The target is Spore-associated protein A from Xanthomonas, possibly a single domain of it.

Target sequence: MLFGLFGLAHAGAARADGCGGNLIDQKPVSIAGERVGELQLYYNSGNGKNCAVFAHLGSTRGKPLVTSVEVYVCKPNRTNCGVWQWDPWWDRDDGTYAYQAGPVRIDGRDKCVQAMGYLDYKGQTGVAVSGVHCR

Starting nanobody binder, numbered sequentially along the chain: QVQLVESGGGLVQPGGSLRLSCAASGFTFSRYFFNWYRQVPGQGLEWVTSILVQNQEFYADSVKGRFTVSRDNPKSTVSLQMNSLKPEDTGVYYCMARRIFRPIEYHWGQGTQVTVSS

Computed backbone of the complex, before any changes:
């Protein structure tokens, strides 16, 4: 349902084009017991890129909220990528968004990749972290 | 003025335990992820563990089941309980804070020495 909303994606590159490829991970975020957002991570075998979005869910859809998504390469090829073992190679989108942050993309060929998403709502910050996905 | 101050390091025999503490000041504690790294002599920094704002915990494989990270937002502290210590755990342990939203900031403590030796 991206786009009864194309009036919202006005400046520069449209964030509404979504990720191509296949969904490989999805992590919900809850604040005060409600699922309010979801991190989604994709891989496109046609171009070798991982792509991530953080989508608003439930009560937060249509609400301009501070929202972020990032995707990064892990060092080394590890299940324990952590948020701090990433190479300086990353992509990130931050803003006050009504429906989603992202898409953000990074080359995932021969790499391990992880994504994180964040949502500020009702005075709390919700955080989702994907698994580590290696090619 | 931002400060991270680690404490609790020392000399311990293999199989022993230590509890490290990281005291933070000069910033809004609840807006940061916290991390422990260690510097092993002759090697680069090694990530040990992270604790995020909703208390999600992540551990390096080499320490899973032996180390436990925690955070106490009212006291602005992060702790690392280290059990079943091995000589390869020897190093300088650093606390690091990362801001969750822009601007992206990283703050490091000065470290505390842990030595595991018989």
């Amino acid at each position: 349902m991206l786009f009864g909303l194309f009036g919202l994606a006005h400046a520069g590159a449209a964030r509404a084009d979504g990720c191509g490829g296949n969904l490989i991970d999805q992590k919900p975020v809850s604040i005060a017991g409600e699922r309010v957002g979801e991190l989604q991570l994709y891989y496109n075998s046609g171009n070798g890129k991982n792509c991530a979005v953080f989508a608003h869910l439930g009560s937060t859809r249509g609400k301009p909220l501070v929202t972020s998504v990032e995707v990064y390469v892990c060092k080394p090829n590890r299940t324990n990528c952590g948020v701090w073992q990433w190479d300086p190679w990353w992509d990130r989108d931050d803003g006050t968004y009504a429906y989603q942050a992202g898409p953000v993309r990074i080359d995932g060929r021969d790499k391990c990749v992880q994504a994180m998403g964040y949502l500020d709502y009702k005075g709390q910050t919700g955080v989702a972290v994907s698994g580590v996905h290696c090619r | 003025q931002v400060q991270l101050v680690e404490s609790g390091g020392g000399l311990v025999q293999p199989g022993g335990s230590l509890r490290l503490s990281c005291a933070a000041s000069g910033f809004t504690f609840s807006r940061y992820f916290f991390n422990w790294y260690r510097q092993v002599p002759g090697q680069g920094l090694e990530w040990v563990t992270s604790i995020l704002v909703q208390n999600q915990e992540f551990y390096a494989d080499s320490v899973k089941g032996r180390f436990t990270v925690s955070r106490d937002n009212p006291k602005s502290t992060v702790s690392l309980q280290m059990n079943s210590l091995k000589p390869e755990d020897t190093g300088v342990y650093y606390c690091m804070a990362r801001r969750i939203f822009r601007p992206i900031e990283y703050h490091w403590g000065q470290g505390t020495q842990v030595t595991v030796s018989s």

Every structure and effect described here comes from a computer prediction of the interface, and none has been measured.

What happens when the binder's CDR2 takes the mutation Val53Trp?

Result: The mutant is expected to be a much weaker binder, and the starting design remains the parent sequence. Val53 rests against Thr125 and Val127 on a strand of the target. With tryptophan there, no reliable binding arrangement emerges, so its contacts cannot be described. A plausible reading is that the large double ring does not fit a spot that suits a small, branched side chain.

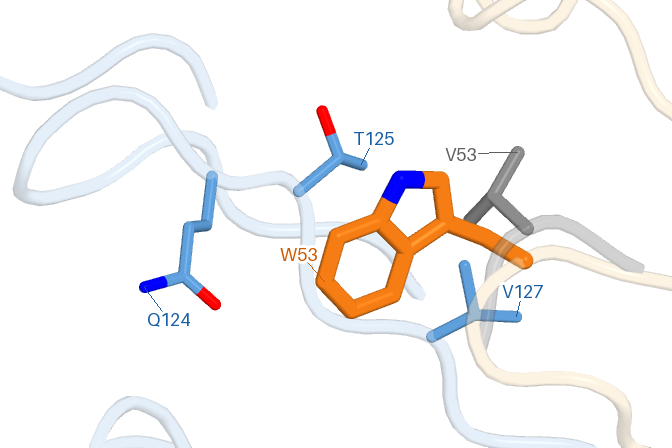
Val53Trp laid onto the parent's pose near target Gln124, Thr125 and Val127, with the old side chain in gray, the new one in orange and the target's residues in blue. In every panel, a dashed line is a polar contact in that particular model; the text counts only contacts that most of the models share.

How does Ile100Val, in the binder's CDR3, affect the interface?

Result: Computed binding goes up, and this mutant becomes the parent sequence. Ile100 lies against the target's Tyr118 and Thr125. Valine, one carbon smaller, keeps both contacts, and its backbone now forms a hydrogen bond with the target's Arg92. The shorter side chain may let the loop settle closer to the target while still offering a nonpolar surface to the tyrosine ring.

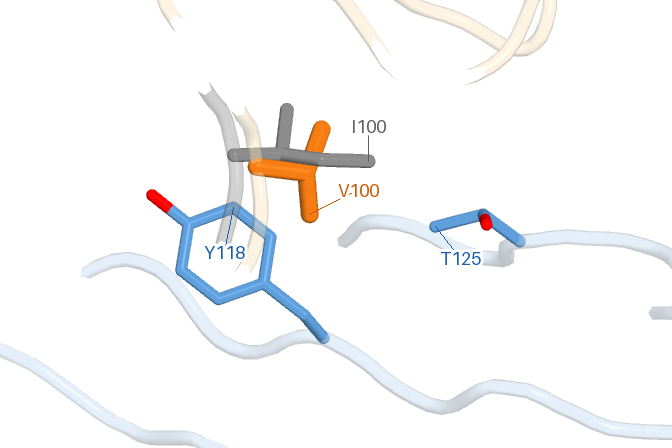
Ile100Val beside target Tyr118 and Thr125.

What does Phe33His do in the binder's CDR1?

Result: Computed binding drops sharply, so the parent sequence is unchanged. Phe33 covers a largely hydrophobic patch formed by the target's Met116, Tyr118 and Val127. Histidine makes no consistent contact with the target, and the nanobody docks differently. Although histidine is also a flat ring, it is smaller and more polar, which probably makes it a poor partner for this patch.

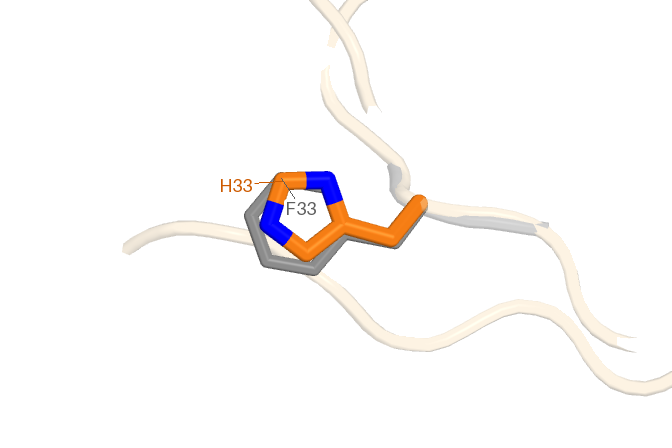
Phe33His, with the parent laid onto the mutant's pose and no target residue near enough to be drawn.

What is the effect of Phe101Tyr in the binder's CDR3?

Result: This mutant is expected to be a weaker binder and is not kept. Phe101 nestles among the target's Val66, Ser68, Tyr118, Leu119, Asp120 and Thr125. Tyrosine retains that packing except against Leu119, and it adds hydrogen bonds to the backbone of Leu119 and Asp120 and to the Asp120 side chain.

The contacts alone do not explain the decline. One possibility is that the new bonds fail to repay the cost of taking the hydroxyl and its partners away from water. More hydrogen bonds need not mean a better design.

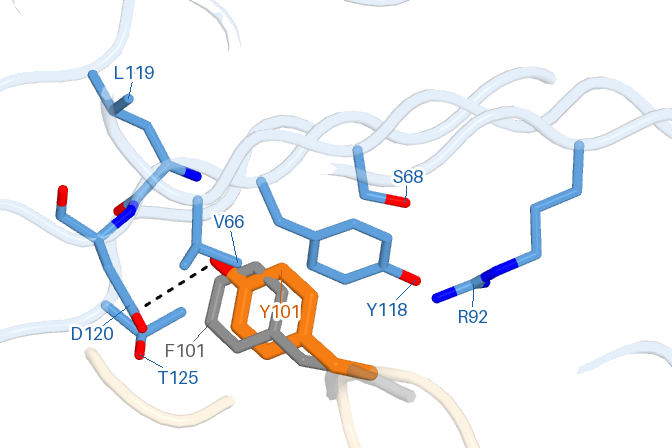
Phe101Tyr among target Val66, Ser68, Arg92, Tyr118, Leu119, Asp120 and Thr125.

How does the binder fare with Phe33Tyr in CDR1 and Tyr106Trp in CDR3 together?

Result: A large fall in computed binding follows, and neither mutation is carried forward. In the parent sequence, Phe33 sits on the target's Met116, Tyr118 and Val127, while Tyr106 leans on Trp86 in a target loop. The double mutant cannot be placed on the target with any certainty. A hydroxyl on the hydrophobic patch or a bulkier ring beside the loop could be responsible, but the two effects cannot be separated.

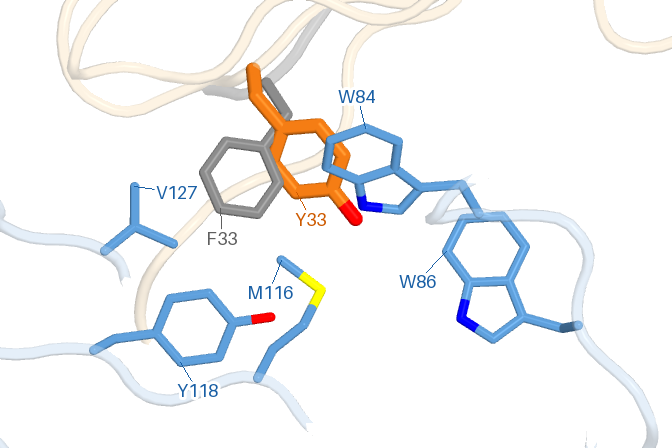
Phe33Tyr in the double mutant, laid onto the parent's pose near target Trp84, Trp86, Met116, Tyr118 and Val127.

What comes of Phe33Asn in the binder's CDR1?

Result: Computed binding goes down, and the parent sequence stays. The phenylalanine's packing on target Met116, Tyr118 and Val127 disappears. Asparagine finds no lasting partner, and the binder adopts another orientation. As with histidine, a smaller, polar side chain seems unable to hold this patch, though the contacts do not show why asparagine costs less.

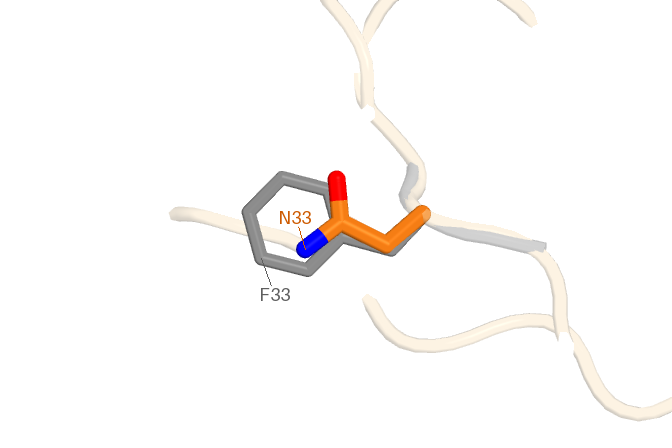
Phe33Asn, with the parent superimposed on the mutant's pose and no target residue within drawing range.

And Phe33Ile, at the same binder position?

Result: The mutant is expected to be a far weaker binder and is set aside. No dependable complex is predicted once isoleucine replaces the ring that lies on the target's Met116, Tyr118 and Val127. Isoleucine is hydrophobic, so that property alone is evidently not enough. The broad, flat shape of phenylalanine probably matters too.

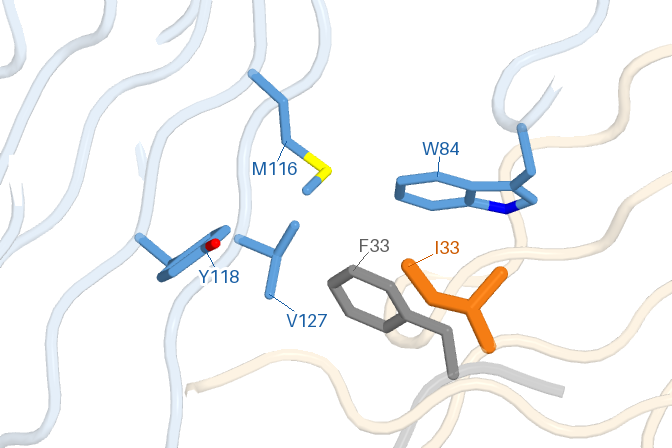
Phe33Ile near target Trp84, Met116, Tyr118 and Val127.

What follows from Arg98Asn in the binder's CDR3?

Result: Computed binding falls steeply, leaving the parent sequence in place. Arg98 forms a salt bridge with the target's Glu70 and a hydrogen bond with Tyr118, although it also sits near the like-charged Arg92. The asparagine mutant yields no trustworthy pose. Asparagine is short and neutral, so it presumably cannot replace the link to Glu70, and any relief from repulsion by Arg92 does not appear to compensate.

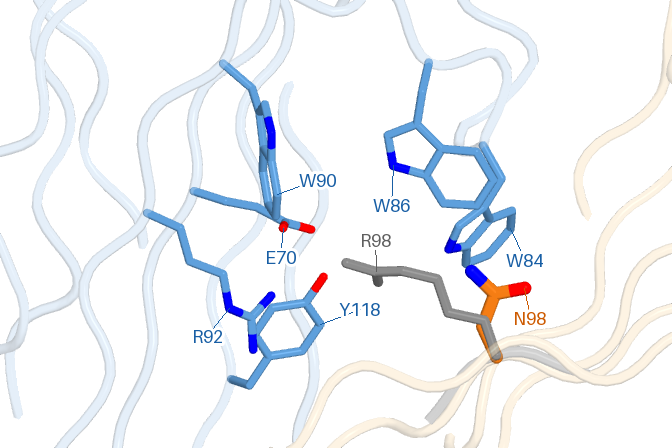
Arg98Asn laid onto the parent's pose, with target Glu70, Trp84, Trp86, Trp90, Arg92 and Tyr118.

How does the binder respond to Arg98Phe?

Result: It is expected to be a weaker binder, and arginine is retained. Phenylalanine touches Val83 in the target's loop but gives up the salt bridge to Glu70 and the hydrogen bond to Tyr118. That nonpolar contact may be why it loses less than asparagine. Both replacements remove the positive charge and both do worse, which suggests that pairing with Glu70 is valuable.

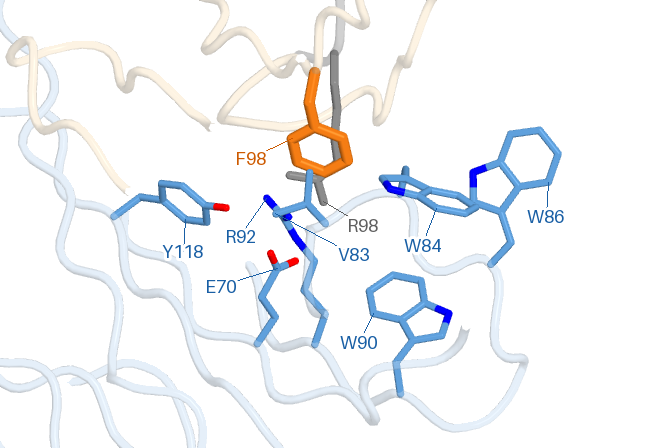
Arg98Phe with target Glu70, Val83, Trp84, Trp86, Trp90, Arg92 and Tyr118.

What do Ser50Gly in the binder's CDR2 and Arg102Gly in its CDR3 do as a pair?

Result: The double mutant is expected to be a stronger binder, and it takes over as the parent sequence. Ser50 only grazes the target's Val83, and Gly50 has no regular contact. Arg102 lies against the target's Asp94, whereas Gly102 uses its backbone to hydrogen-bond with both Arg92 and Asp94. Elsewhere, the binder's framework residues Tyr37 and Leu45 gain packing on target Trp86, and its Phe101 gains a contact with target Thr67.

Glycine's flexibility and lack of a side chain may allow a closer approach, and losing Arg102 also removes a positive charge from the neighborhood of the target's Arg92. Because the mutations come together, neither can be credited alone.

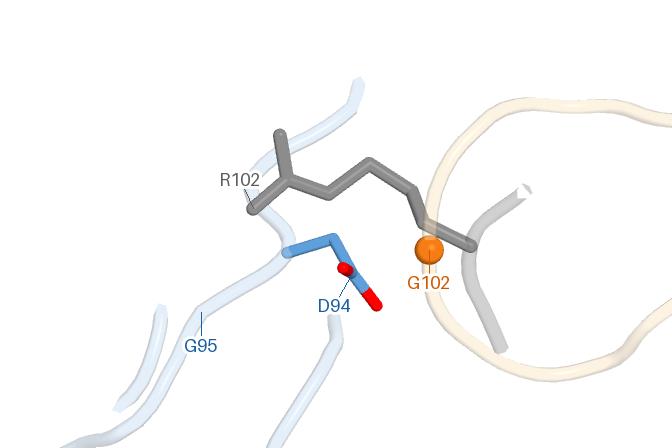
Arg102Gly beside target Asp94 and Gly95.

What difference does Tyr106Lys make in the binder's CDR3?

Result: Computed binding is essentially unchanged, and the parent sequence keeps its tyrosine. In this parent, Tyr106 merely brushes the target's Pro88. Lysine instead forms a hydrogen bond to the backbone of target Trp86. Trading one modest contact for another has little effect, which suggests that this position contributes little here.

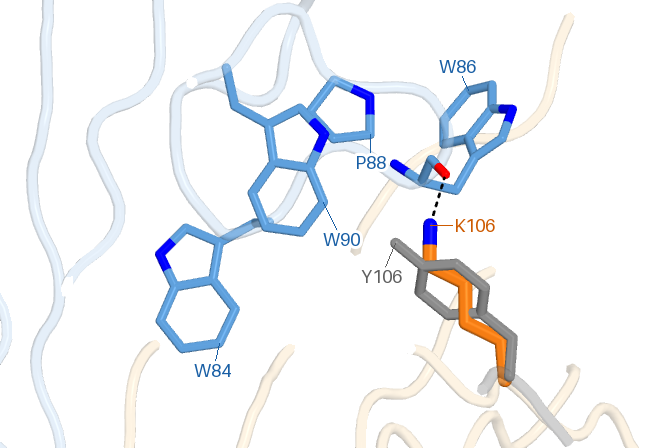
Tyr106Lys near target Trp84, Trp86, Pro88 and Trp90.

Where does Phe33Trp, in the binder's CDR1, leave the design?

Result: Computed binding declines, and the mutation is dropped. In the current parent sequence, Phe33 contacts the target's Trp84, Met116 and Tyr118. Tryptophan keeps Met116 and reaches Val83, but loses both aromatic partners. The larger ring apparently cannot sit the same way. Taken with histidine, asparagine and isoleucine, this points to a site that is selective for size and shape as well as nonpolar character.

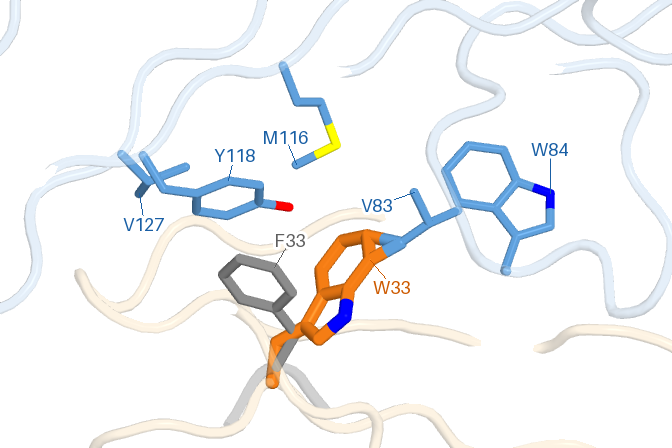
Phe33Trp among target Val83, Trp84, Met116, Tyr118 and Val127.

What does Val53Tyr bring about in the binder's CDR2?

Result: A weaker binder is expected, so valine stays. Val53 touches the target's Thr125 and Val127, while tyrosine shifts to Gln124 and Thr125. The binder's neighboring Gln54 also loses its hydrogen bonds to the backbone of target Ser30 and Val127, along with its packing on Gly126. The ring seems to push this part of CDR2 off the target strand. Tryptophan fares badly here too, consistent with limited room at position 53.

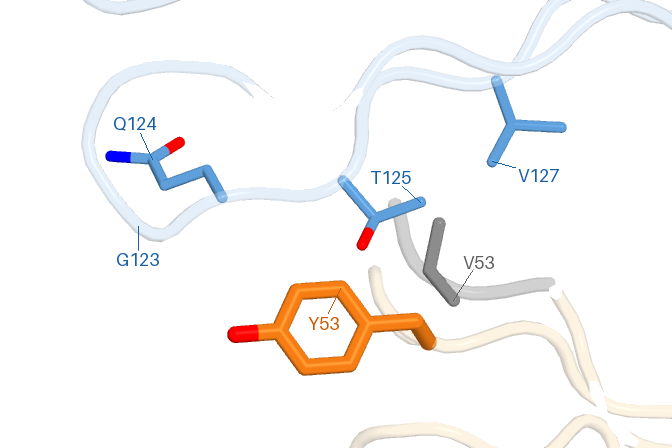
Val53Tyr beside target Gly123, Gln124, Thr125 and Val127.

How does Gln54Asp play out in the binder's CDR2?

Result: Computed binding rises, making this mutant the new parent sequence. Gln54 hydrogen-bonds to the backbone of the target's Ser30 and Val127 and lies against Gly126 and Val127. Aspartate keeps only the hydrogen bond and packing with Val127. The binder's Arg31 gains a hydrogen bond to target Thr125, while its Leu52 loses contact with target Met116 and its Val53 with target Val127.

With more contacts lost than gained, the improvement has no obvious explanation. A short side chain that accepts hydrogen bonds may simply hold the strand's backbone more steadily than the longer, more flexible glutamine.

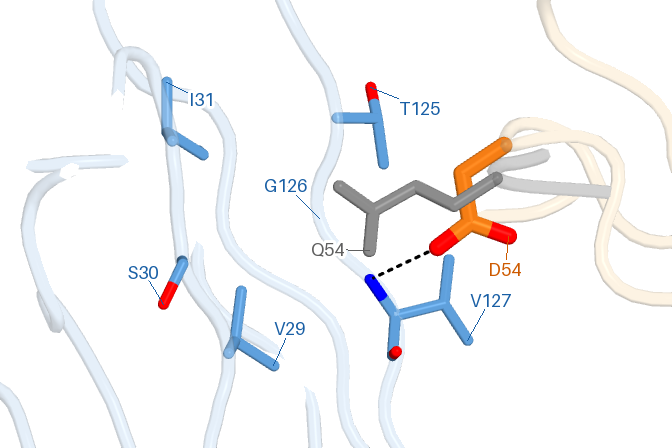
Gln54Asp with target Val29, Ser30, Ile31, Thr125, Gly126 and Val127.

What happens with Asp54Gly at that binder position?

Result: The mutant is expected to be a much weaker binder, and aspartate remains. Glycine loses the hydrogen bond and packing with the target's Val127 and makes no stable contact of its own. The binder's Phe33 comes away from target Trp84, and its Leu52 leaves Trp84 and Val127 for Val83 and Met116. A new hydrogen bond from binder Asn35 to the backbone of target Val83 does not make up the difference. Since glutamine and aspartate both engage Val127, a polar side chain here probably helps hold CDR2 in position.

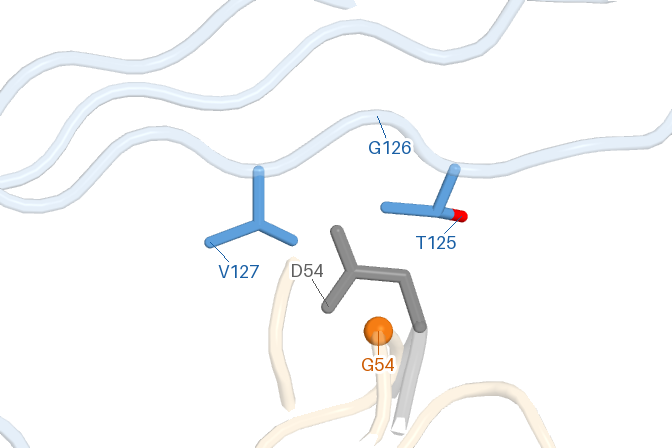
Asp54Gly near target Thr125, Gly126 and Val127.

What is the joint effect of Val100Thr and Gly102Thr in the binder's CDR3?

Result: Computed binding goes down by a wide margin, and the parent sequence stands. Val100 rests on the target's Tyr118, and the Gly102 backbone bonds to target Arg92 and Asp94. With both threonines present, no credible docking is found. Threonine at 100 puts a hydroxyl where a methyl group was, and at 102 it adds a branched side chain that may restrict the backbone. Either mutation, or both, could cause the loss.

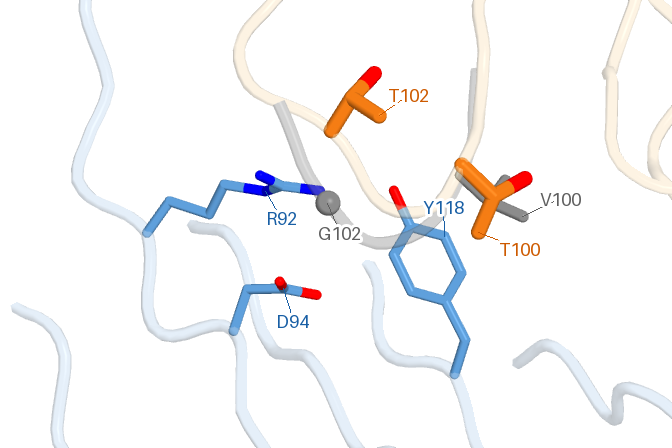
Val100Thr and Gly102Thr laid onto the parent's pose, with target Arg92, Asp94 and Tyr118.

The best design overall carries Ser50Gly, Gln54Asp, Ile100Val and Arg102Gly. It is expected to be a much stronger binder than the starting nanobody, and its interface is predicted with confidence.

Its sequence: QVQLVESGGGLVQPGGSLRLSCAASGFTFSRYFFNWYRQVPGQGLEWVTGILVDNQEFYADSVKGRFTVSRDNPKSTVSLQMNSLKPEDTGVYYCMARRVFGPIEYHWGQGTQVTVSS

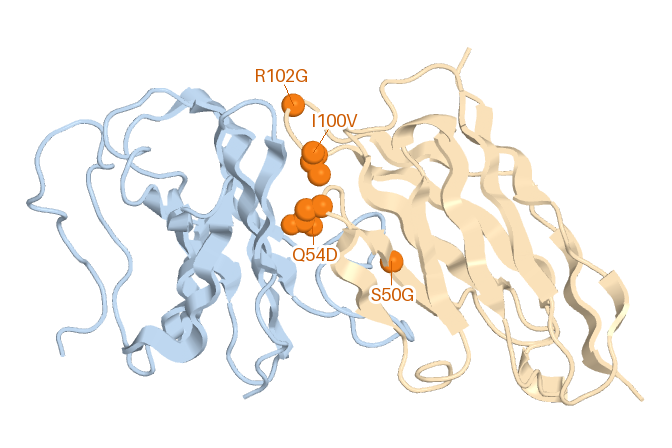
The whole final complex, with the target in pale blue, the binder in pale orange and the side chains that differ from the start as orange spheres.

So what does this target want from a binder?

The predictions favor phenylalanine at two binder positions. In the best design, Phe33 lies on the target's Val83, Trp84 and Met116, and Phe101 fills a site running from Val66 and Ser68 to Tyr118, Asp120 and Thr125. They also favor arginine at 98, which pairs with the target's Glu70 and, in this design, hydrogen-bonds to Tyr72.

Around these anchors, compact side chains do best. Valine suits binder position 53 against target Thr125 and position 100 against target Tyr118, and aspartate at 54 holds the backbone of target Val127. Glycine at 102, adopted together with glycine at 50, offers its backbone to the target's Arg92 and Asp94.

Other contacts support the modelled interface but are untested by mutation. The binder's Arg31 forms a salt bridge with target Asp120, and its Tyr37, Leu45, Trp47, Leu52, Phe58 and Trp108 gather around the target's loop tryptophans, Trp84 and Trp86. Binder position 106 accepts tyrosine or lysine about equally.

The predictions disfavor large rings at binder position 53, smaller, more polar or bulkier replacements for Phe33, a hydroxyl on Phe101, neutral substitutes for Arg98, glycine at 54, and threonines at 100 and 102 together.